# Side-chain edits in a minibinder against an Acinetobacter diguanylate cyclase

This site on a diguanylate cyclase from an unclassified Acinetobacter poses a mixed chemical problem. A binder must pair with a strand backbone and cover nonpolar side chains, while accommodating the acidic and basic groups around them. All structures and effects on binding described here are computed, so they are plausible estimates and not measurements.

Target sequence: MHERLKAKIAVAFIDIDCFKLYNDHYGHLEGDTALRLVAQKISSFFSRDSDIVARYGGEEFVIVSSLQNDAPPFIERAEKMRQAIYDLAIKHEKSKVSECVTVSLGVCTGVPPARSTPSLFTRKADAAMYQAKHLGGNNTVHTEF

Starting 63-residue minibinder: QPRRDINQKRISVELANGDRLEVEAFYSPGMSEATVRELLMLAMPGPAPRVDLRLARERAARQ

Structure prediction before any mutation:
């Protein structure tokens, strides 16, 4: 009997640090430009057939990835992506985190339960993102399920 | 370098509480929209964790 395929996955929640302050200071057109640049950068690091990137809620992104072939490791890709967004050097004069636009990430990796507790897996990723922001932003917090 | 084919589409995702969330999804053409919607539905934050965090922030802000 085949067990349920126990595919390891990653869920990452990503939020643009101080983005409401960005829009308040620079306006929505500049905000839309920054969102596009951030989305493009995220997509460039997560463009495999095993990756899904979605933007929701204005300045929030989620990544869902299958980790069957996790090379380079997902967390290393996520860290390089976070650094690459910082390296875009998009000025953010009102940020409480940095001199430029940054993101904070919460990552949960593991084999999701075979049954109906996807909310626990996503709750872990969301809590990790909250912790990344609590630790000062421009930061990744990784937890295993 | 060949042109990268990545679907960029707005997808409606139904959350466990029945709310609908509109997302802008980026995914490989080899993946069906139905599969993407299903995986996003599993990955999207549920209302319970965010409701709890929102209530905690509101209570802290009052104090």
């Amino acid at each position: 009997m085949h067990e349920r395929l126990k595919a390891k996955i990653a869920v990452a929640f990503i939020d643009i640090d101080c983005f409401k302050l960005y829009n308040d200071h620079y306006g929505h057109l500049e905000g839309d430009t920054a969102l596009r640049l951030v989305a493009q950068k995220i997509s460039s690091f997560f463009s495999r057939d095993s990756d899904i990137v979605a933007r929701y809620g204005g300045e929030e992104f989620v990544i869902v990835s299958s980790l069957q072939n996790d090379a380079p490791p997902f967390i290393e890709r996520a860290e390089k992506m976070r650094q690459a967004i910082y390296d875009l050097a998009i000025k953010h004069e009102k940020s409480k985190v940095s001199e430029c636009v940054t993101v904070s990430l919460g990552v949960c990796t593991g084999v999701p339960p075979a049954r109906s507790t996807p909310s626990l897996f996503t709750r872990k990723a969301d809590a990790a993102m909250y912790q990344a922001k609590h630790l000062g932003g421009n930061n990744t917090v990784h937890t295993e399920f | 370098q060949p042109r990268r084919d990545i679907n960029q589409k707005r997808i409606s995702v139904e959350l466990a509480n029945g709310d609908r969330l509109e997302v802008e999804a980026f995914y490989s053409p080899g993946m069906s929209e139905a599969t993407v919607r299903e995986l996003l539905m599993l990955a999207m934050p549920g209302p319970a964790p965010r409701v709890d965090l929102r209530l905690a922030r509101e209570r802290a802000a009052r104090q």

Initially, Glu24 and Phe26 in the binder's second strand form backbone hydrogen bonds with target Arg55 and Val53. From the binder's helix, Val36, Leu39 and Leu40 gather around target Ile52, while Arg50 pairs with target Glu60 and Asp126. Each mutant is made from, and compared with, the template, meaning the best design so far. All edits are in the binder.

1. L53R replaces a helix leucine that has no lasting contact with the target. The predicted effect is positive, and the mutant becomes the template. Arg53 forms a salt bridge with target Asp126, suggesting that a long, positively charged side chain makes use of an acid with which leucine cannot pair.

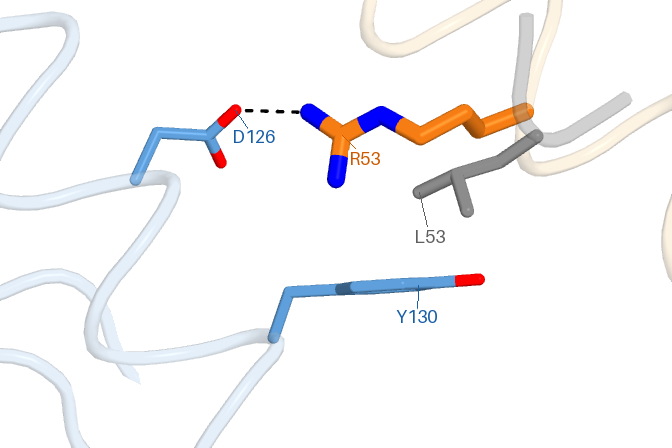
L53R is shown near target Asp126 and Tyr130, with the old binder laid onto the new pose, the old side chain gray, the new one orange and target residues blue. Throughout, dashed lines are the polar contacts of just the one model drawn; the text counts only contacts that most of the models share.

2. E58Q removes the charge from a helix glutamate that does not engage the target. The predicted effect is neutral, so the template stays. Gln58 finds no partner either. The salt bridge from binder Arg53 to target Asp126 disappears, which cautions against treating that pairing as essential.

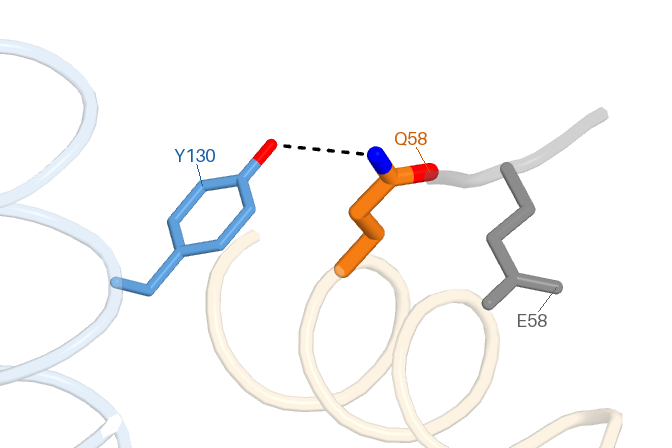
E58Q is shown with target Tyr130, the old binder overlaid on the new pose.

3. A25Q + L42A changes a second-strand alanine that grazes target Val53 and Ala54, and a helix leucine that grazes target Thr122. The predicted effect is strongly negative, and neither edit is kept. The binder can no longer be placed reliably. Glutamine may crowd the paired strands, or alanine may leave too little nonpolar bulk on the helix, but their contributions cannot be separated.

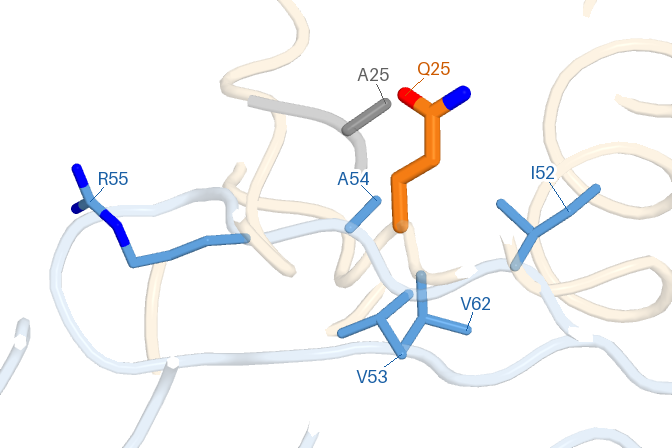
A25Q is laid onto the earlier pose beside target Ile52, Val53, Ala54, Arg55 and Val62.

4. V23A + E24D + V36A shortens three side chains. In the binder's strand, Val23 rests on target Ala54 and Tyr56, and Glu24 holds target Arg55 through backbone and charge; in its helix, Val36 meets target Ile52. With a strongly negative predicted effect, the mutant is discarded. No dependable pose emerges. Reduced nonpolar coverage and the shorter reach of aspartate are both plausible causes.

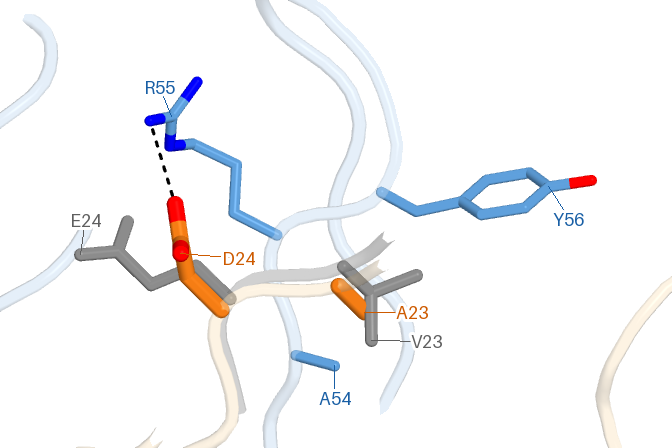
E24D and V23A are shown with target Ala54, Arg55 and Tyr56.

5. I11A trims a first-strand isoleucine that makes no persistent target contact. The predicted effect is strongly negative, and Ile11 stays. The mutant's placement is uncertain, and interface contacts do not explain why. Isoleucine favors strands and packs well in cores, so it may support the binder's own fold.

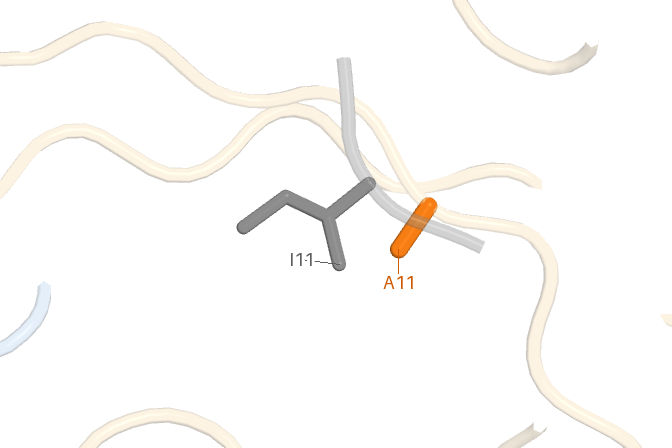
I11A is shown with no target residue near enough to draw.

6. L21N + L40M alters a second-strand leucine lying against target Tyr56 and a helix leucine covering target Ile52 and Ala54. The pair has a large negative predicted effect and is dropped. No trustworthy complex results. Polar asparagine may suit the aromatic ring poorly, and flexible methionine may fit less snugly than leucine, though neither edit is tested alone.

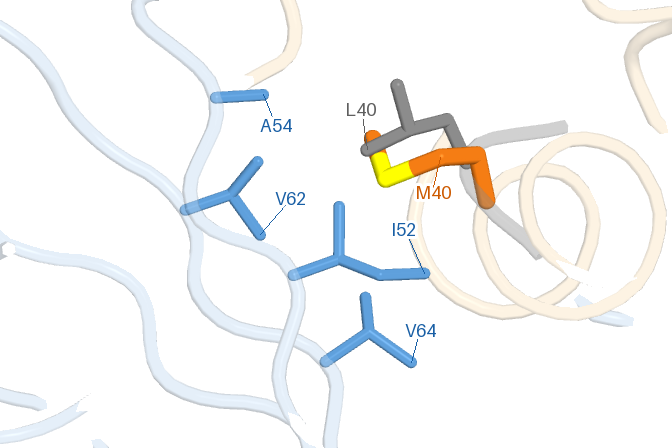
L40M is shown with target Ile52, Ala54, Val62 and Val64.

7. R3M + F26Y + L42F spans loop, strand and helix. Binder Arg3 has no regular partner, Phe26 touches target Ser43 and Val53, and Leu42 only brushes target Thr122. The predicted effect is strongly positive, and all three edits enter the template. Phe42 nestles among target Leu5, Ile9, Pro112, Pro118 and Phe121, whereas Met3 remains free and Tyr26 preserves the earlier contacts, including the backbone hydrogen bond. Binder Thr35 and Glu38 now reach target His2, while Glu24 loses its salt bridge to target Arg55. An aromatic ring filling a hydrophobic pocket is the likeliest explanation, although no mutant isolates L42F.

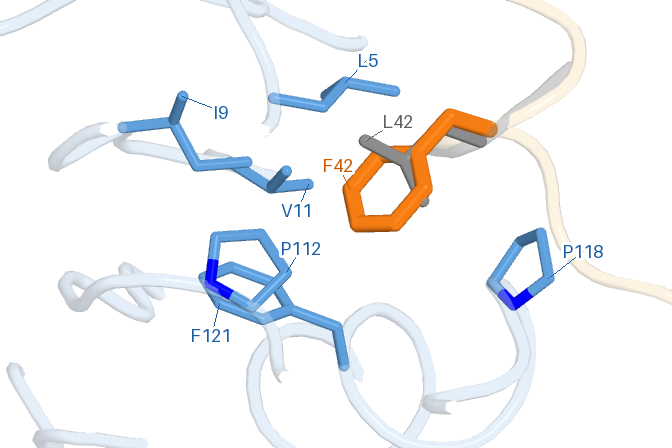
L42F is shown among target Leu5, Ile9, Val11, Pro112, Pro118 and Phe121.

8. R54K exchanges basic residues at a helix position with no settled target contact. The predicted effect is negligible, leaving the template as it is. Lys54 also stays unengaged, and the conserved charge probably makes the swap easy to tolerate.

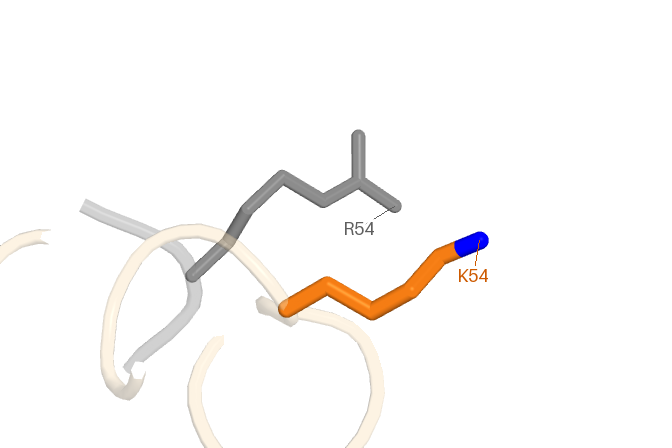
R54K is shown with the old binder laid onto the new pose and no target residue within drawing range.

9. G46L + P47I + P49E replaces a glycine and two prolines in the helix, none in steady contact with the target. Here the predicted effect is negative, and the template is retained. In a shifted pose, Leu46 meets target Phe13, Thr122, Arg123 and Asp126, Ile47 meets target Tyr56 and Val62, and Glu49 pairs with target Arg123. Binder Arg50 gains contacts too, but Leu21 leaves target Tyr56 and packing against target His2 is lost. New contacts need not help: leucine may hold the helix awkwardly against a partly polar surface.

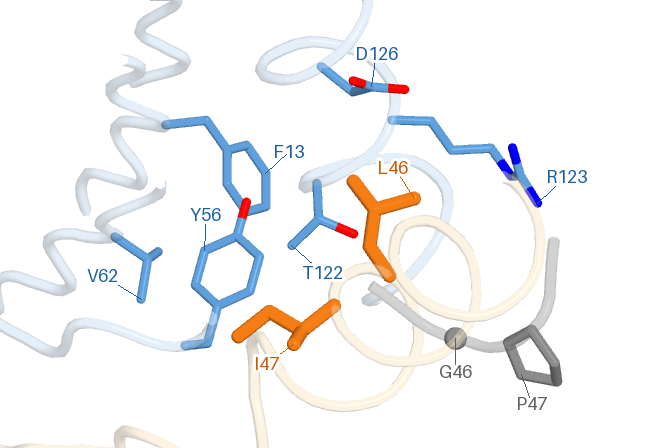
G46L and P47I are shown with target Phe13, Tyr56, Val62, Thr122, Arg123 and Asp126.

10. R4P replaces an arginine in the N-terminal loop that lacks a consistent target partner. The edit is neutral in its predicted effect and is not carried forward. Pro4 leans on target Ser47, a peripheral contact that is presumably too modest to matter.

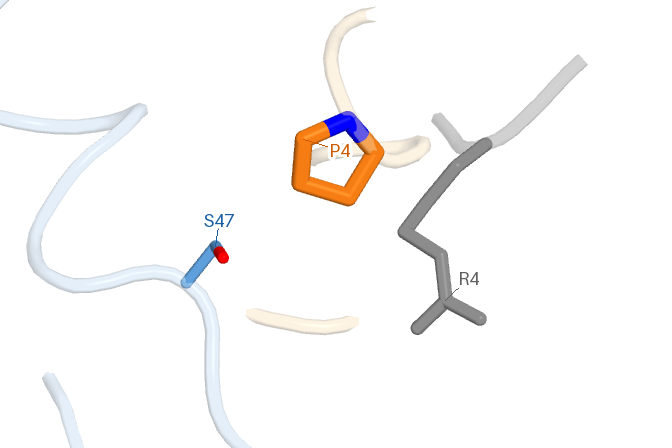
R4P is shown beside target Ser47.

11. P47I + P49E replaces the same unengaged helix prolines while leaving binder Gly46 in place. The predicted effect is positive, making this the new template. The pose shifts, with Ile47 against target Tyr56 and Glu49 bridging to target Arg123, albeit near the like charge of target Asp126. Binder Leu39, Phe42 and Pro45 gain target Val11, Val64 and Ser119 between them, while Leu21 leaves target Tyr56 and some contacts with target His2 lapse. Removing prolines may regularize the helix as well as supply useful side chains. Mutant 9 differs only by G46L, which marks that leucine as the liability there.

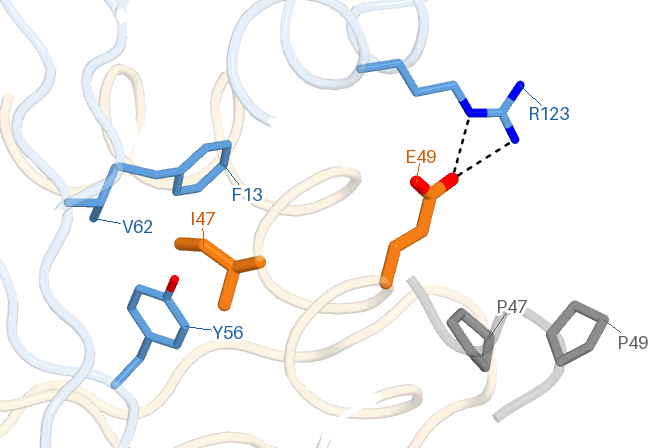
P47I and P49E are shown with target Phe13, Tyr56, Val62 and Arg123, the old binder overlaid on the new pose.

12. E24R + L39Q + I47V edits the strand glutamate whose backbone bonds to target Arg55, the helix leucine on target Ile52 and Val64, and the helix isoleucine on target Tyr56. Together they have a neutral predicted effect, and none is kept. Arg24 retains the backbone bond despite bringing a like charge near Arg55. Gln39 still touches Ile52, and Val47 reaches target Val62 as well as Tyr56. Backbone pairing seems to matter more than charge at position 24, though opposing effects could cancel.

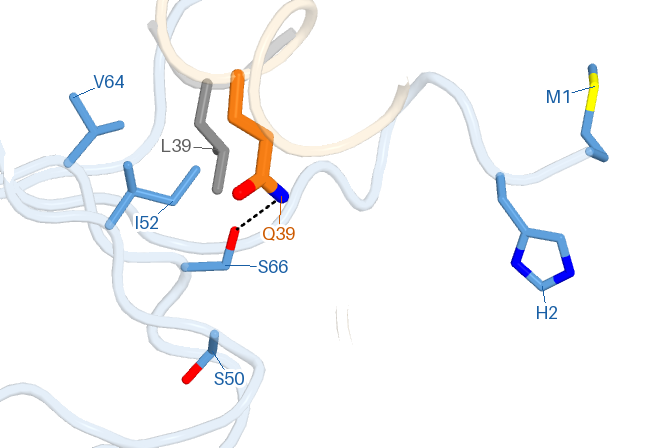
L39Q is shown with target Met1, His2, Ser50, Ile52, Val64 and Ser66.

13. L39S puts a small polar residue in place of the helix leucine that contacts target Ile52 and Val64. No appreciable effect is predicted, and the template stands. Ser39 touches Val64 but gives up Ile52. Neighboring binder residues may cover that isoleucine adequately, consistent with the tolerance of glutamine here.

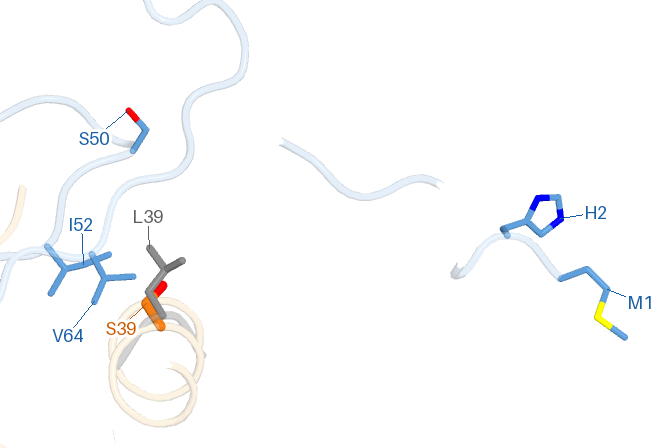
L39S is shown with target Met1, His2, Ser50, Ile52 and Val64.

14. N17S changes a loop asparagine that lies away from the target. The predicted effect is neutral, so Asn17 remains. Serine likewise makes no contact, and either small polar residue probably suits this connection between the binder's strands.

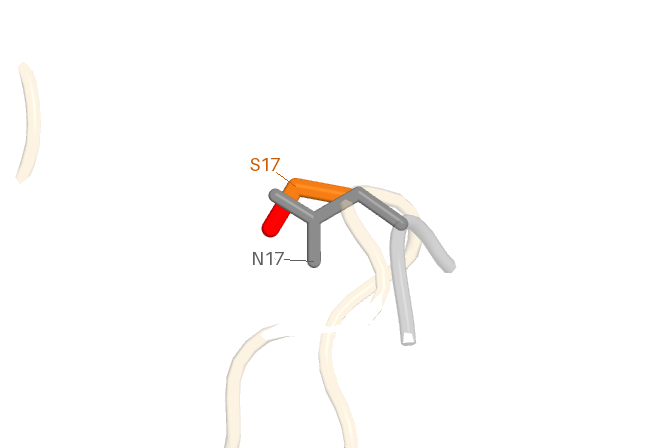
N17S is shown without target residues, none being close enough to draw.

15. P2L replaces a proline near the binder's N-terminus that has no stable hold on the target. Its predicted effect is negligible, and the edit is set aside. Leu2 only skims target Gln40, probably burying too little surface to count.

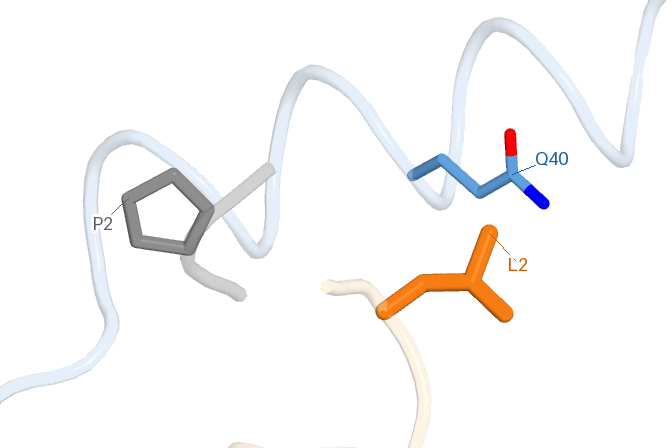
P2L is shown near target Gln40, with the old binder laid onto the new pose.

16. R20I substitutes a branched nonpolar residue for a second-strand arginine outside the interface. The predicted effect is again neutral, and the template is unchanged. Ile20 does not reach the target either, which suggests that charge here matters little to predicted binding.

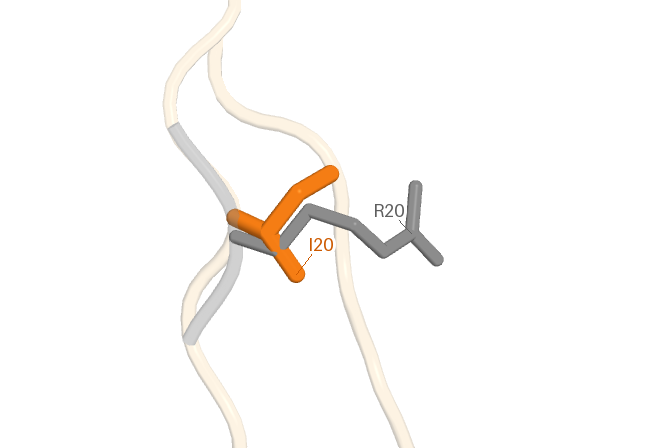
R20I is shown with no target residue within drawing range.

17. Y27W + G46L + D52E enlarges three residues. Binder Tyr27 in the strand lightly touches target Asp51 and Ile52; in the helix, the Gly46 backbone hydrogen-bonds to target Thr122 and Asp52 has no regular partner. The predicted effect is strongly negative, and the edits are rejected. Trp27 and Glu52 behave like their predecessors, but Leu46 trades the hydrogen bond for packing against target Val11, Pro118 and Thr122. Binder Met31 and Ile47 gain contacts, while Pro45 leaves target Ser119 and Arg50 stops packing against target Asp126. As in mutant 9, leucine probably obstructs the helix's close approach, although the other edits may contribute.

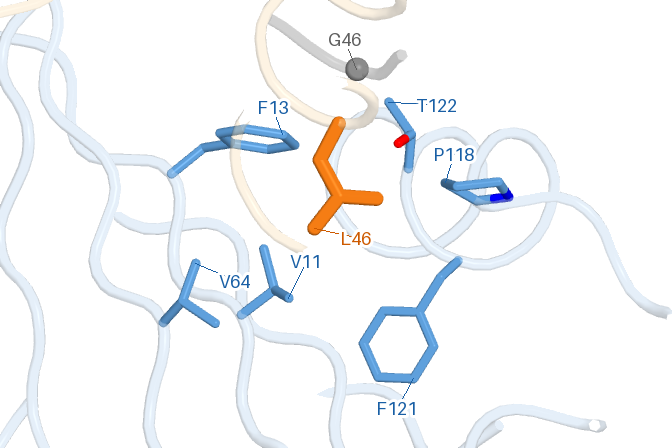
G46L is shown with target Val11, Phe13, Val64, Pro118, Phe121 and Thr122.

The best design is mutant 11, which carries R3M + F26Y + L42F + P47I + P49E + L53R. Relative to the start, the predicted effect is strongly positive, and the interface is modelled with confidence.

Final sequence: QPMRDINQKRISVELANGDRLEVEAYYSPGMSEATVRELLMFAMPGIAERVDRRLARERAARQ

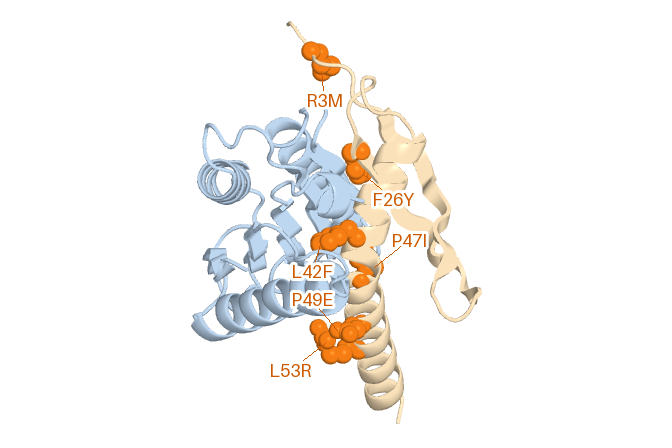
The whole final complex is shown with the target pale blue, the binder pale orange and side chains that differ from the start as orange spheres.

The predictions favor a binder that combines strand pairing with a closely seated helix. Binder positions 24 and 26 supply backbone hydrogen bonds to target Arg55 and Val53, with an aromatic side chain at 26. Nonpolar residues at binder positions 23, 36 and 40 cover target Ile52, Ala54 and Tyr56. Along the helix, the favored pattern is phenylalanine at 42 for the pocket formed by target Ile9, Val11, Pro112, Pro118 and Phe121, glycine at 46 beside target Thr122, and isoleucine or valine at 47 against target Tyr56. Much of this evidence comes from combined edits.

At the charged rim, the predictions favor an acid at binder position 49 facing target Arg123 and arginine at 53 facing target Asp126. In the final model, binder Arg50 also pairs with target Asp15 and Asp126, and binder Arg54 with target Glu60. Binder positions 2, 4, 17, 20, 39 and 58 tolerate the substitutions tried. The predictions argue against leucine at 46 and alanine at 11 and, less specifically, against combinations that enlarge Ala25 or weaken the binder's nonpolar face at 21, 23, 36 and 42.